A binder for this site must cover a chemically mixed surface of β-strands and loops. Tryptophan and phenylalanine rings lie among charged side chains and exposed backbone groups, and any polar group that loses its water needs a new partner. The target is a DUF1036 domain-containing protein from the Bacillus cereus group, and the binder is a helical miniprotein of 85 residues.

Target sequence: MSLQVKNDSGRTVWVAIAFEEPNCSGTRWRKEGWWKIGPRETKTVFGGSTQNRGFRVFAIDERNENYTQGTFFTDLPNDAFSRCWDERGGQNYGMFGFYSTKKNHIHSVYI

Starting binder: LSAAELRELVENGDYERAGRGRSPEELARVFYIIQNSPDLQDRPDPAFLDLVRLVQRALSSPENRRAFRELRRRNGEAYERYFSR

Modelled complex:
């Protein structure tokens, strides 16, 4: 059981994800990056059931072009991270939210 | 184990040994390694999924948070992520 992200493009992308995390204060969401996904590759980014869960995703390519348009704004730092949603630092980006009804979910990012 | 030894375990598919008995610093290195390595299987090995879960649980643990707070991308692959500036 997992969340996977498929890079449906010809470029390398860097993906941040977010998921509900009861141990985080405030919004109770955790954000994690950066998952490097080569052209046309699929990467496991969350190692659990996706059933009846919301997620957020942000993808940016090697030319700094944003592959997602989302409404969940948060700061994303340059370096690898795992943080609670409300932690400041980095550039502010809008992450795309989605909901999964399946135990395994593949989310595609593309231009 | 060193970063190179942890990378070798992951690359050789020895996911159980990559995760078993590791310190918070070692799990931070495993996290970086799996983020930057391709998935080696069309259907993820259950042991790999267990490793991902182990690392993600450790990342959210308050006891381990300092070890993970300022994770940095390692430049051992000669590629820079374009996200910075």
């Amino acid at each position: 059981m997992s969340l996977q992200v498929k890079n449906d493009s010809g470029r390398t992308v860097w993906v941040a994800i977010a998921f509900e995390e009861p141990n985080c204060s405030g919004t109770r969401w955790r954000k994690e990056g950066w998952w490097k996904i080569g052209p046309r590759e699929t990467k496991t980014v969350f190692g659990g059931s996706t059933q009846n869960r919301g997620f957020r995703v942000f993808a940016i390519d090697e030319r700094n072009e944003n592959y997602t348009q989302g409404t969940f704004f948060t700061d994303l730092p340059n370096d690898a991270f795992s943080r609670c949603w409300d932690e400041r630092g980095g550039q502010n980006y809008g992450m795309f939210g989605f909901y999964s009804t399946k135990k395994n979910h593949i989310h595609s990012v593309y231009i | 184990l060193s970063a190179a030894e942890l990378r070798e375990l992951v690359e050789n598919g020895d996911y159980e040994r990559a995760g078993r008995g590791r310190s918070p610093e070692e799990l931070a290195r495993v996290f970086y390694i799996i983020q930057n390595s391709p998935d080696l299987q069309d259907r993820p090995d259950p042991a790999f999924l267990d490793l991902v879960r182990l690392v993600q649980r450790a990342l959210s643990s308050p006891e381990n948070r300092r070890a993970f707070r300022e994770l940095r991308r390692r430049n051992g692959e000669a590629y820079e992520r374009y996200f910075s500036r």

All structures and outcomes here are computed, reflecting predicted interface quality with no experiment behind them. Each step mutates the parent, meaning the best design so far.

## Step 1: R69D

Binder Arg69, in helix 5, has no steady contact with the target. What does reversing its charge with R69D do?

The mutation is predicted to be deleterious, and the parent stays. The variant has no reliably modelled pose. One possible reason is that a new carboxylate is unwelcome near target Glu87.

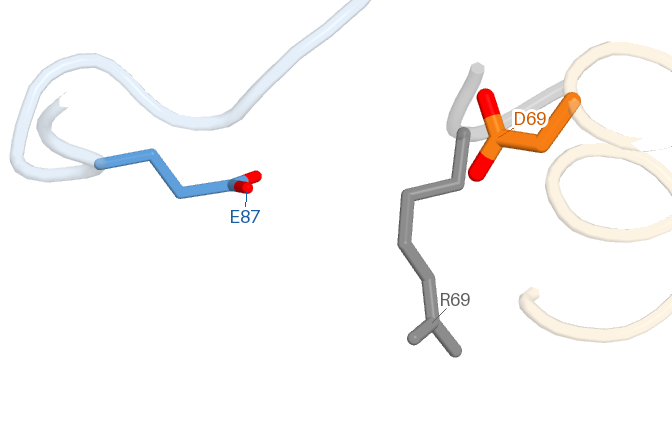
R69D near target Glu87, with the old side chain in gray, the new one in orange and target residues in blue. Here and below, any dashes link polar atoms that lie close in one sampled model; the description keeps to bonds found in a majority of the models.

## Step 2: F31W

Binder Phe31, in helix 3, rests against target Glu32 and Trp35. How does the larger ring of F31W fare?

It comes out far behind in the prediction. The binder can no longer be placed with confidence, which suggests that a space suited to a phenyl ring cannot take an indole.

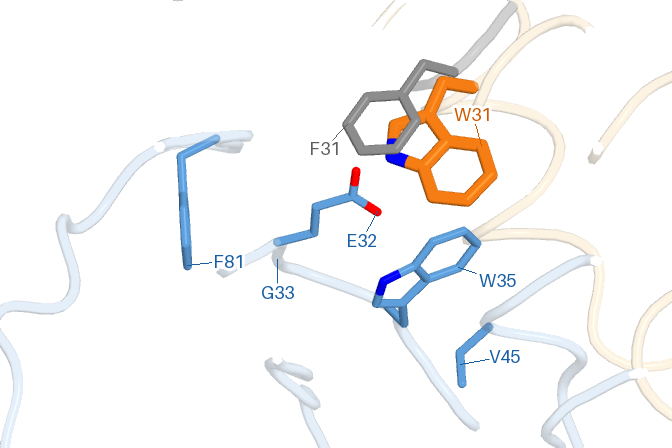
F31W overlaid on the parent's pose, with target Glu32, Trp35, Val45 and Phe81.

## Step 3: R69N

Binder Arg69 still has no regular partner on the target. What follows from R69N, which puts a short, neutral amide there?

The variant is a far better predicted binder and becomes the parent. Asn69 hydrogen-bonds to the backbone of target Ser82. Binder Arg65 now also meets Ser82, and the backbones of binder Gln56 and Leu59 bond to target Arg30. In exchange, binder Ile34, Arg53 and Phe83 lose, respectively, packing with target Trp35, a hydrogen bond to Gly47 and packing with Trp34. Asparagine resembles aspartate in size, so its advantage probably lies in being uncharged and able to donate a hydrogen bond.

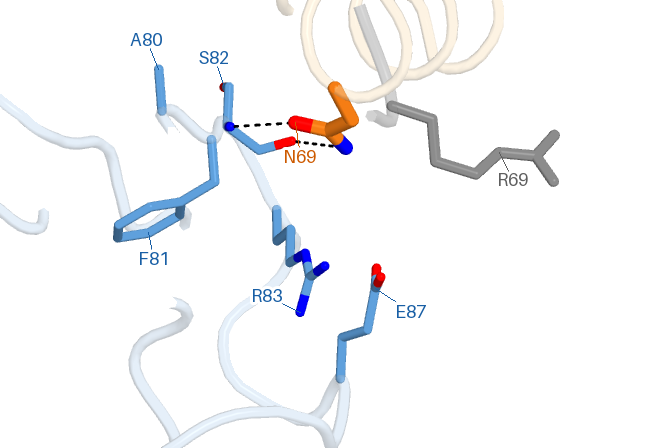
R69N with target Ala80, Phe81, Ser82, Arg83 and Glu87.

## Step 4: N36D

Binder Asn36, in helix 3, only grazes target Trp14, Lys36 and Lys43. With those lysines nearby, what is the effect of N36D?

It is computed to be strongly unfavorable. No dependable pose emerges, so there is no evidence of a salt bridge. The cost of stripping water from a carboxylate may outweigh any attraction, though the parent's faint contacts do not settle this.

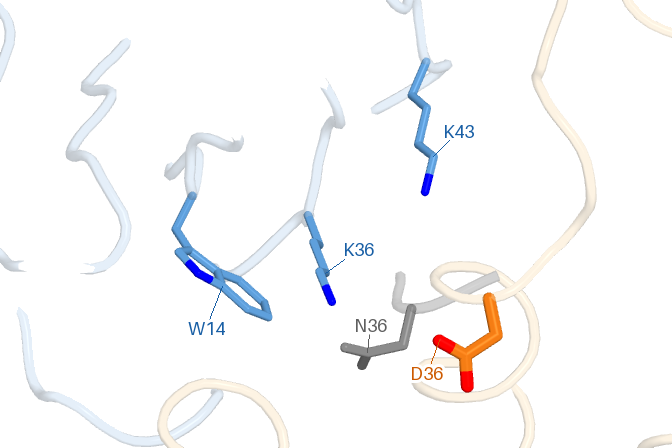
N36D with target Trp14, Lys36 and Lys43.

## Step 5: R65T

Binder Arg65, in helix 5, lies against target Ser82 and Arg30, bringing like charges close together. What happens when R65T removes its charge and shortens it?

The variant is predicted to bind much more weakly, and its placement becomes uncertain. The packing supplied by arginine's long chain may be worth more than the repulsion costs. Threonine, being β-branched, also suits a helix less well.

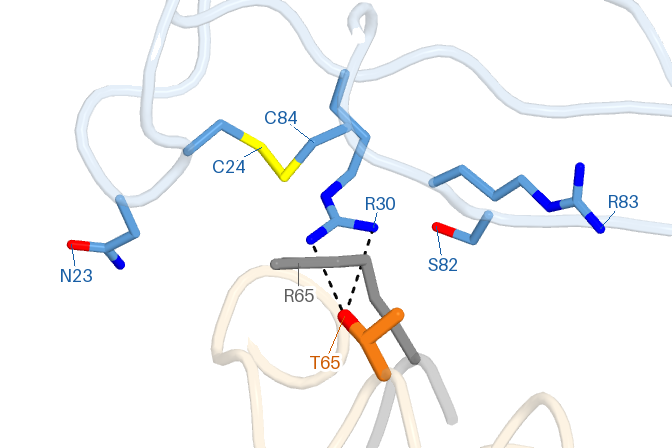
R65T with target Asn23, Arg30, Ser82 and Arg83.

## Step 6: Q56W

Binder Gln56, in helix 4, hydrogen-bonds to target Glu32 and to the backbone of Val45 and Gly47. It also leans on target Phe46, while its own backbone bonds to Arg30. How does Q56W compare?

Tryptophan is predicted to be highly deleterious, leaving no trustworthy model of the complex. An indole cannot both donate and accept hydrogen bonds as the amide does, and it is probably too bulky here.

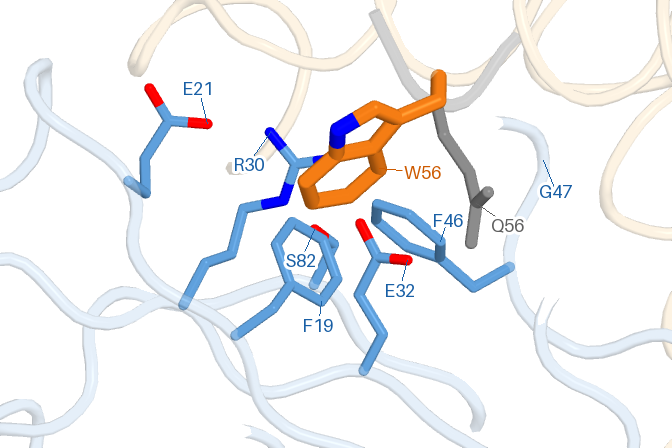
Q56W overlaid on the parent's pose, with target Arg30, Glu32, Phe46 and Gly47.

## Step 7: Q56M

Methionine is flexible and close to glutamine in size. What does Q56M do where the binder's amide meets target Glu32, Val45, Phe46 and Gly47?

This variant also comes out far behind in the prediction, without a well-defined pose. Since bulk changes little, the missing side-chain hydrogen bonds are the likelier cause.

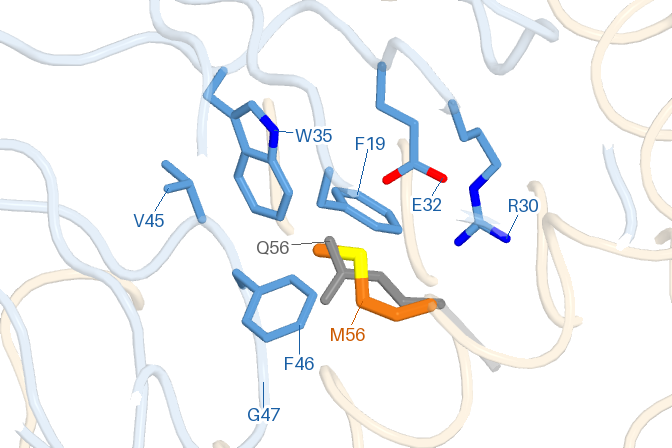
Q56M overlaid on the parent's pose, with target Glu32, Val45, Phe46 and Gly47.

## Step 8: R29W

Binder Arg29, in helix 3, makes no lasting contact with the target. Does R29W change anything?

It is predicted to be beneficial, and the parent now carries R29W+R69N. Trp29 has no steady target contact either. Elsewhere, binder Arg85 settles against target Trp14, while binder Arg81 leaves Trp14 and Trp34, and binder Val52 leaves target Phe46. The effect appears indirect, perhaps through the arrangement of the helices, and the contacts do not clearly explain it.

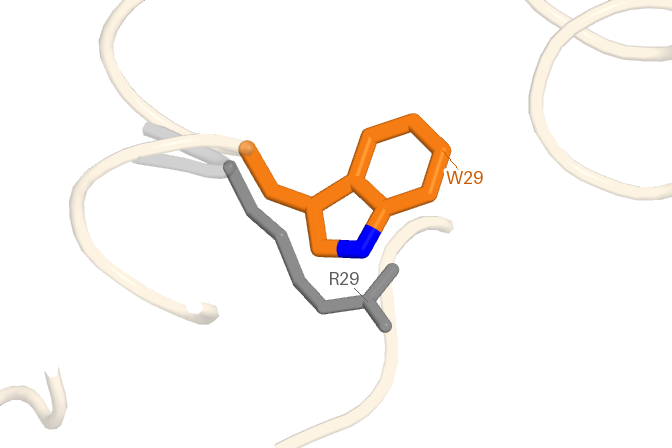
R29W, with no target residue close enough to be drawn.

## Step 9: Y32I

Binder Tyr32, in helix 3, packs against Ala80 in a target loop. What comes of trading its ring for a branched aliphatic group with Y32I?

The result is a much poorer predicted binder. Ile32 keeps no steady hold on the target, and binder Leu49 loses its contact with target Thr44. Isoleucine probably lacks the reach to span the gap to Ala80.

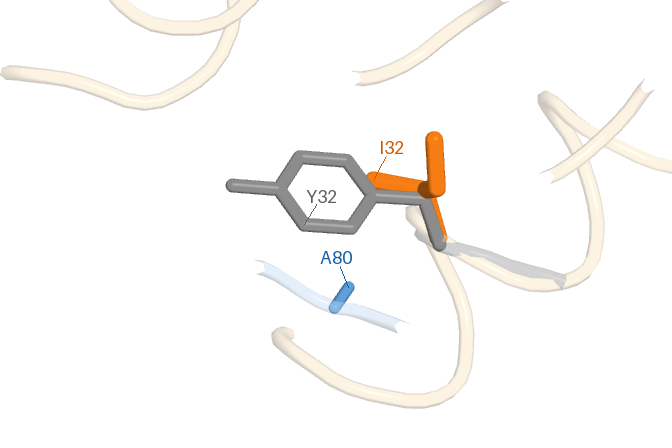
Y32I with target Ala80.

## Step 10: Q56E

Binder Gln56 retains its hydrogen bonds to target Glu32 and the Val45 and Gly47 backbone. How does Q56E, nearly identical in shape, fare?

It is computed to be very unfavorable, and the binder finds no reliable position. A carboxylate cannot donate hydrogen bonds and would face the negative charge of target Glu32. Together with tryptophan and methionine, this points to a need for the amide itself.

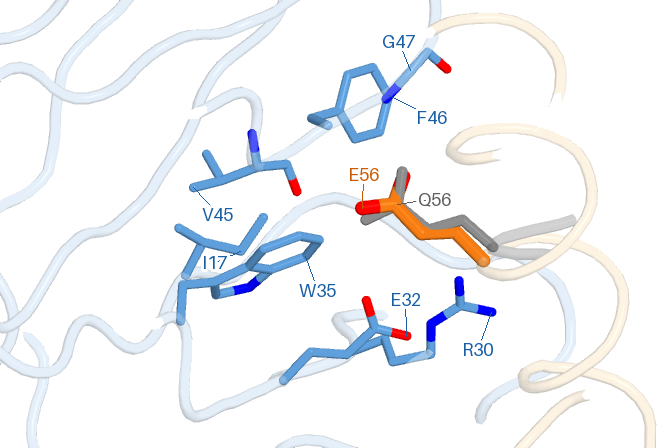
Q56E overlaid on the parent's pose, with target Arg30, Glu32, Val45 and Gly47.

## Step 11: P44V

Binder Pro44, in the loop between helices 3 and 4, brushes target Gln4 and Thr44. What is the effect of P44V?

The variant is predicted to bind far more weakly and cannot be confidently positioned. Such light contacts hardly account for this. Proline restricts the backbone, so it may hold the loop in a shape that fits the target.

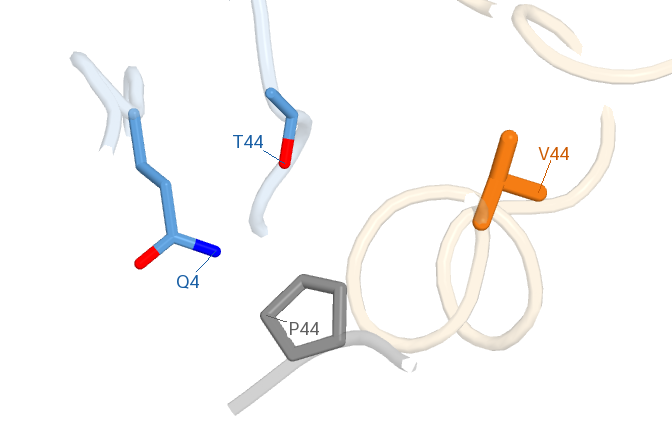
P44V overlaid on the parent's pose, with target Gln4 and Thr44.

## Step 12: Q35W

Binder Gln35, in helix 3, hydrogen-bonds to the backbone of target Gly33 and lies against target Trp34 and Trp35. Its own backbone bonds to target Lys43 and to the backbone of Lys36. What does Q35W do beside these aromatic residues?

It is predicted to be severely deleterious, with no convincing pose. The large ring probably forfeits the Gly33 bond and prevents the close approach that backbone pairing requires.

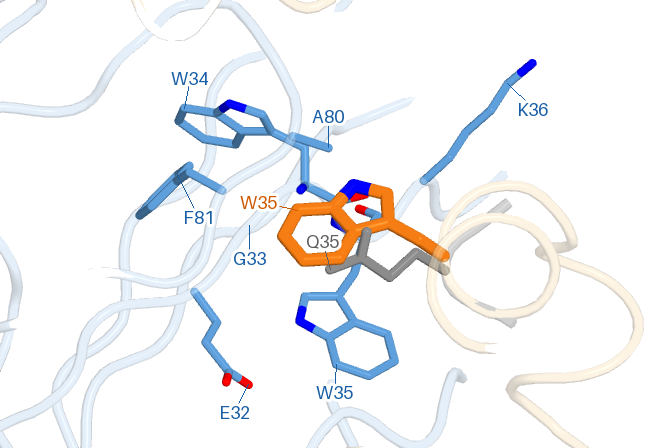
Q35W overlaid on the parent's pose, with target Gly33, Trp34, Trp35 and Lys36.

## Step 13: L59I

Binder Leu59, in helix 4, hydrogen-bonds through its backbone to target Arg30. Does swapping it for its isomer, L59I, matter?

The variant comes out far behind in the prediction. Ile59 only skims target Arg30, Glu32 and Ser82, without the backbone bond. Binder Ser60 also loses its bond to target Glu21, although binder Val52 regains target Phe46. Branching next to the backbone may shift this end of the helix.

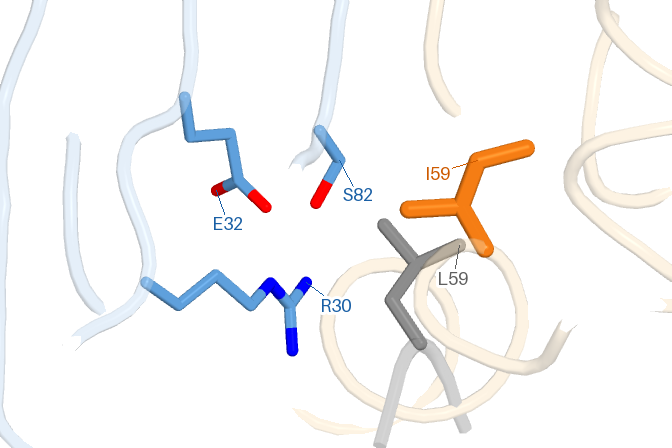
L59I with target Arg30, Glu32 and Ser82.

## Step 14: Q41L

Binder Gln41, in the loop after helix 3, makes only glancing contact with target Gln4. How does the nonpolar replacement Q41L compare?

It is a far poorer predicted binder, with no dependable pose. The parent's contacts offer little explanation. Leucine's tendency to bury itself could favor a different loop shape.

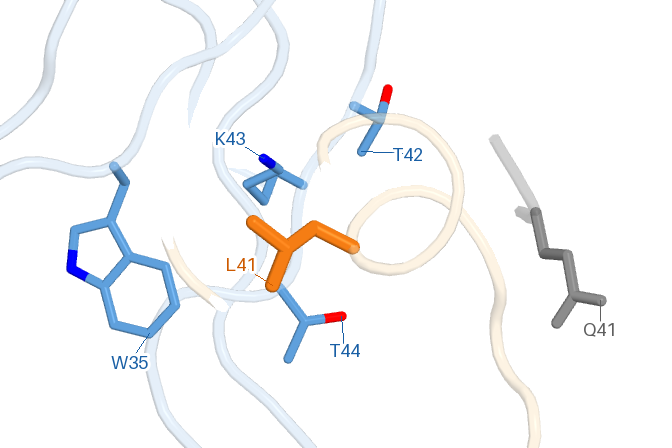
Q41L overlaid on the parent's pose, with target Trp35, Thr42, Lys43 and Thr44.

## Step 15: S60A

Binder Ser60, in helix 4, hydrogen-bonds to target Glu21. What happens when S60A removes the hydroxyl?

The mutation is predicted to be about neutral, and the parent keeps serine. Ala60 sits in light contact with target Glu21, Asn23 and Arg30. The lost bond may be worth little in competition with water, or alanine's preference for helices may offset it.

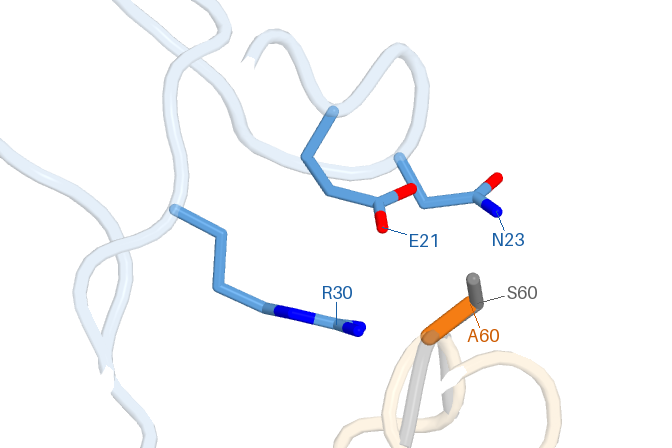
S60A with target Glu21, Asn23 and Arg30.

## Step 16: D42L

Binder Asp42, in the loop after helix 3, scarcely reaches target Gln4. What follows when D42L replaces its charge with a hydrocarbon?

The change is computed to be strongly unfavorable. Leu42 does pack against target Thr42 and bond through its backbone to Gln4, and binder Arg53 recovers its bond to the target Gly47 backbone. However, binder Phe31 loses target Glu32, and binder Arg85 loses target Trp14. The local gains may come at the price of a poorer overall fit.

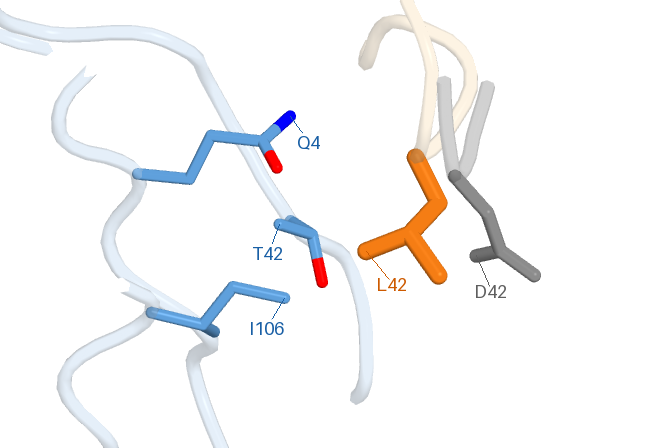
D42L with target Gln4, Thr42 and Ile106.

## Step 17: Q35E

Binder Gln35 still bonds to the target Gly33 backbone beside Trp34 and Trp35, with its own backbone engaging target Lys36 and Lys43. What does Q35E do by keeping the shape and adding a charge?

The variant is predicted to bind much more weakly, and its pose is uncertain. Glutamate cannot donate a hydrogen bond to a backbone carbonyl, and shielding its charge from water is costly. With Q35W, this suggests that both size and amide chemistry matter.

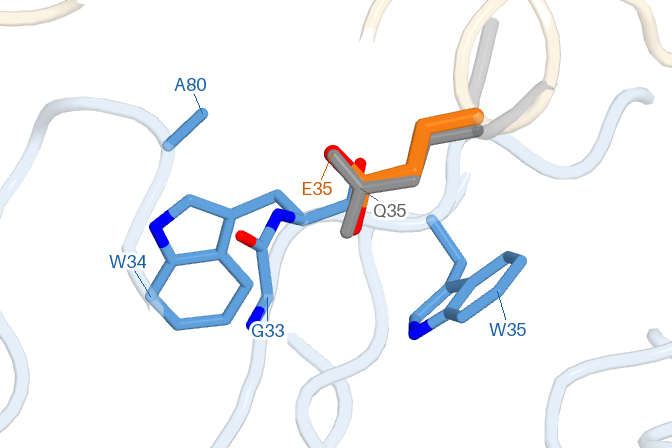
Q35E overlaid on the parent's pose, with target Gly33, Trp34, Trp35 and Ala80.

## What the target wants

The best design is R29W+R69N, a far better predicted binder than the start, with a confidently modelled interface.

Final binder: LSAAELRELVENGDYERAGRGRSPEELAWVFYIIQNSPDLQDRPDPAFLDLVRLVQRALSSPENRRAFNELRRRNGEAYERYFSR

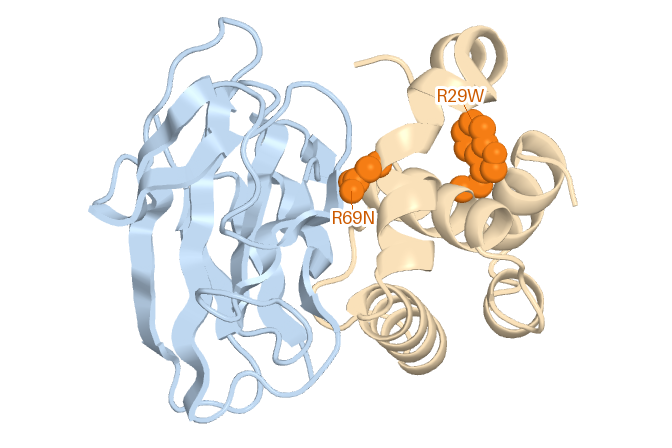
The whole final complex, with the target in pale blue, the binder in pale orange and the side chains changed by R29W+R69N as orange spheres.

The predictions favor neutral amides that hydrogen-bond to the target's backbone: binder Gln35 to target Gly33, binder Gln56 to target Val45 and Gly47, and binder Asn69 to target Ser82. The corresponding acid is computed to be unfavorable at each position.

Around these, they favor a phenyl ring at binder position 31 against target Glu32 and Trp35, tyrosine's reach at 32 toward target Ala80, leucine at 59 beside target Arg30, and a long arginine at 65 against target Ser82. Tryptophan at binder position 29 seems to help indirectly, while position 60 accepts serine or alanine.

The predictions argue against tryptophan at binder positions 31, 35 and 56, methionine at 56, aspartate at 36, and the β-branched replacements tried at 32, 59 and 65. They also favor keeping the binder's loop residues Gln41, Asp42 and Pro44 over the aliphatic substitutes tried, even though these residues hardly meet the target.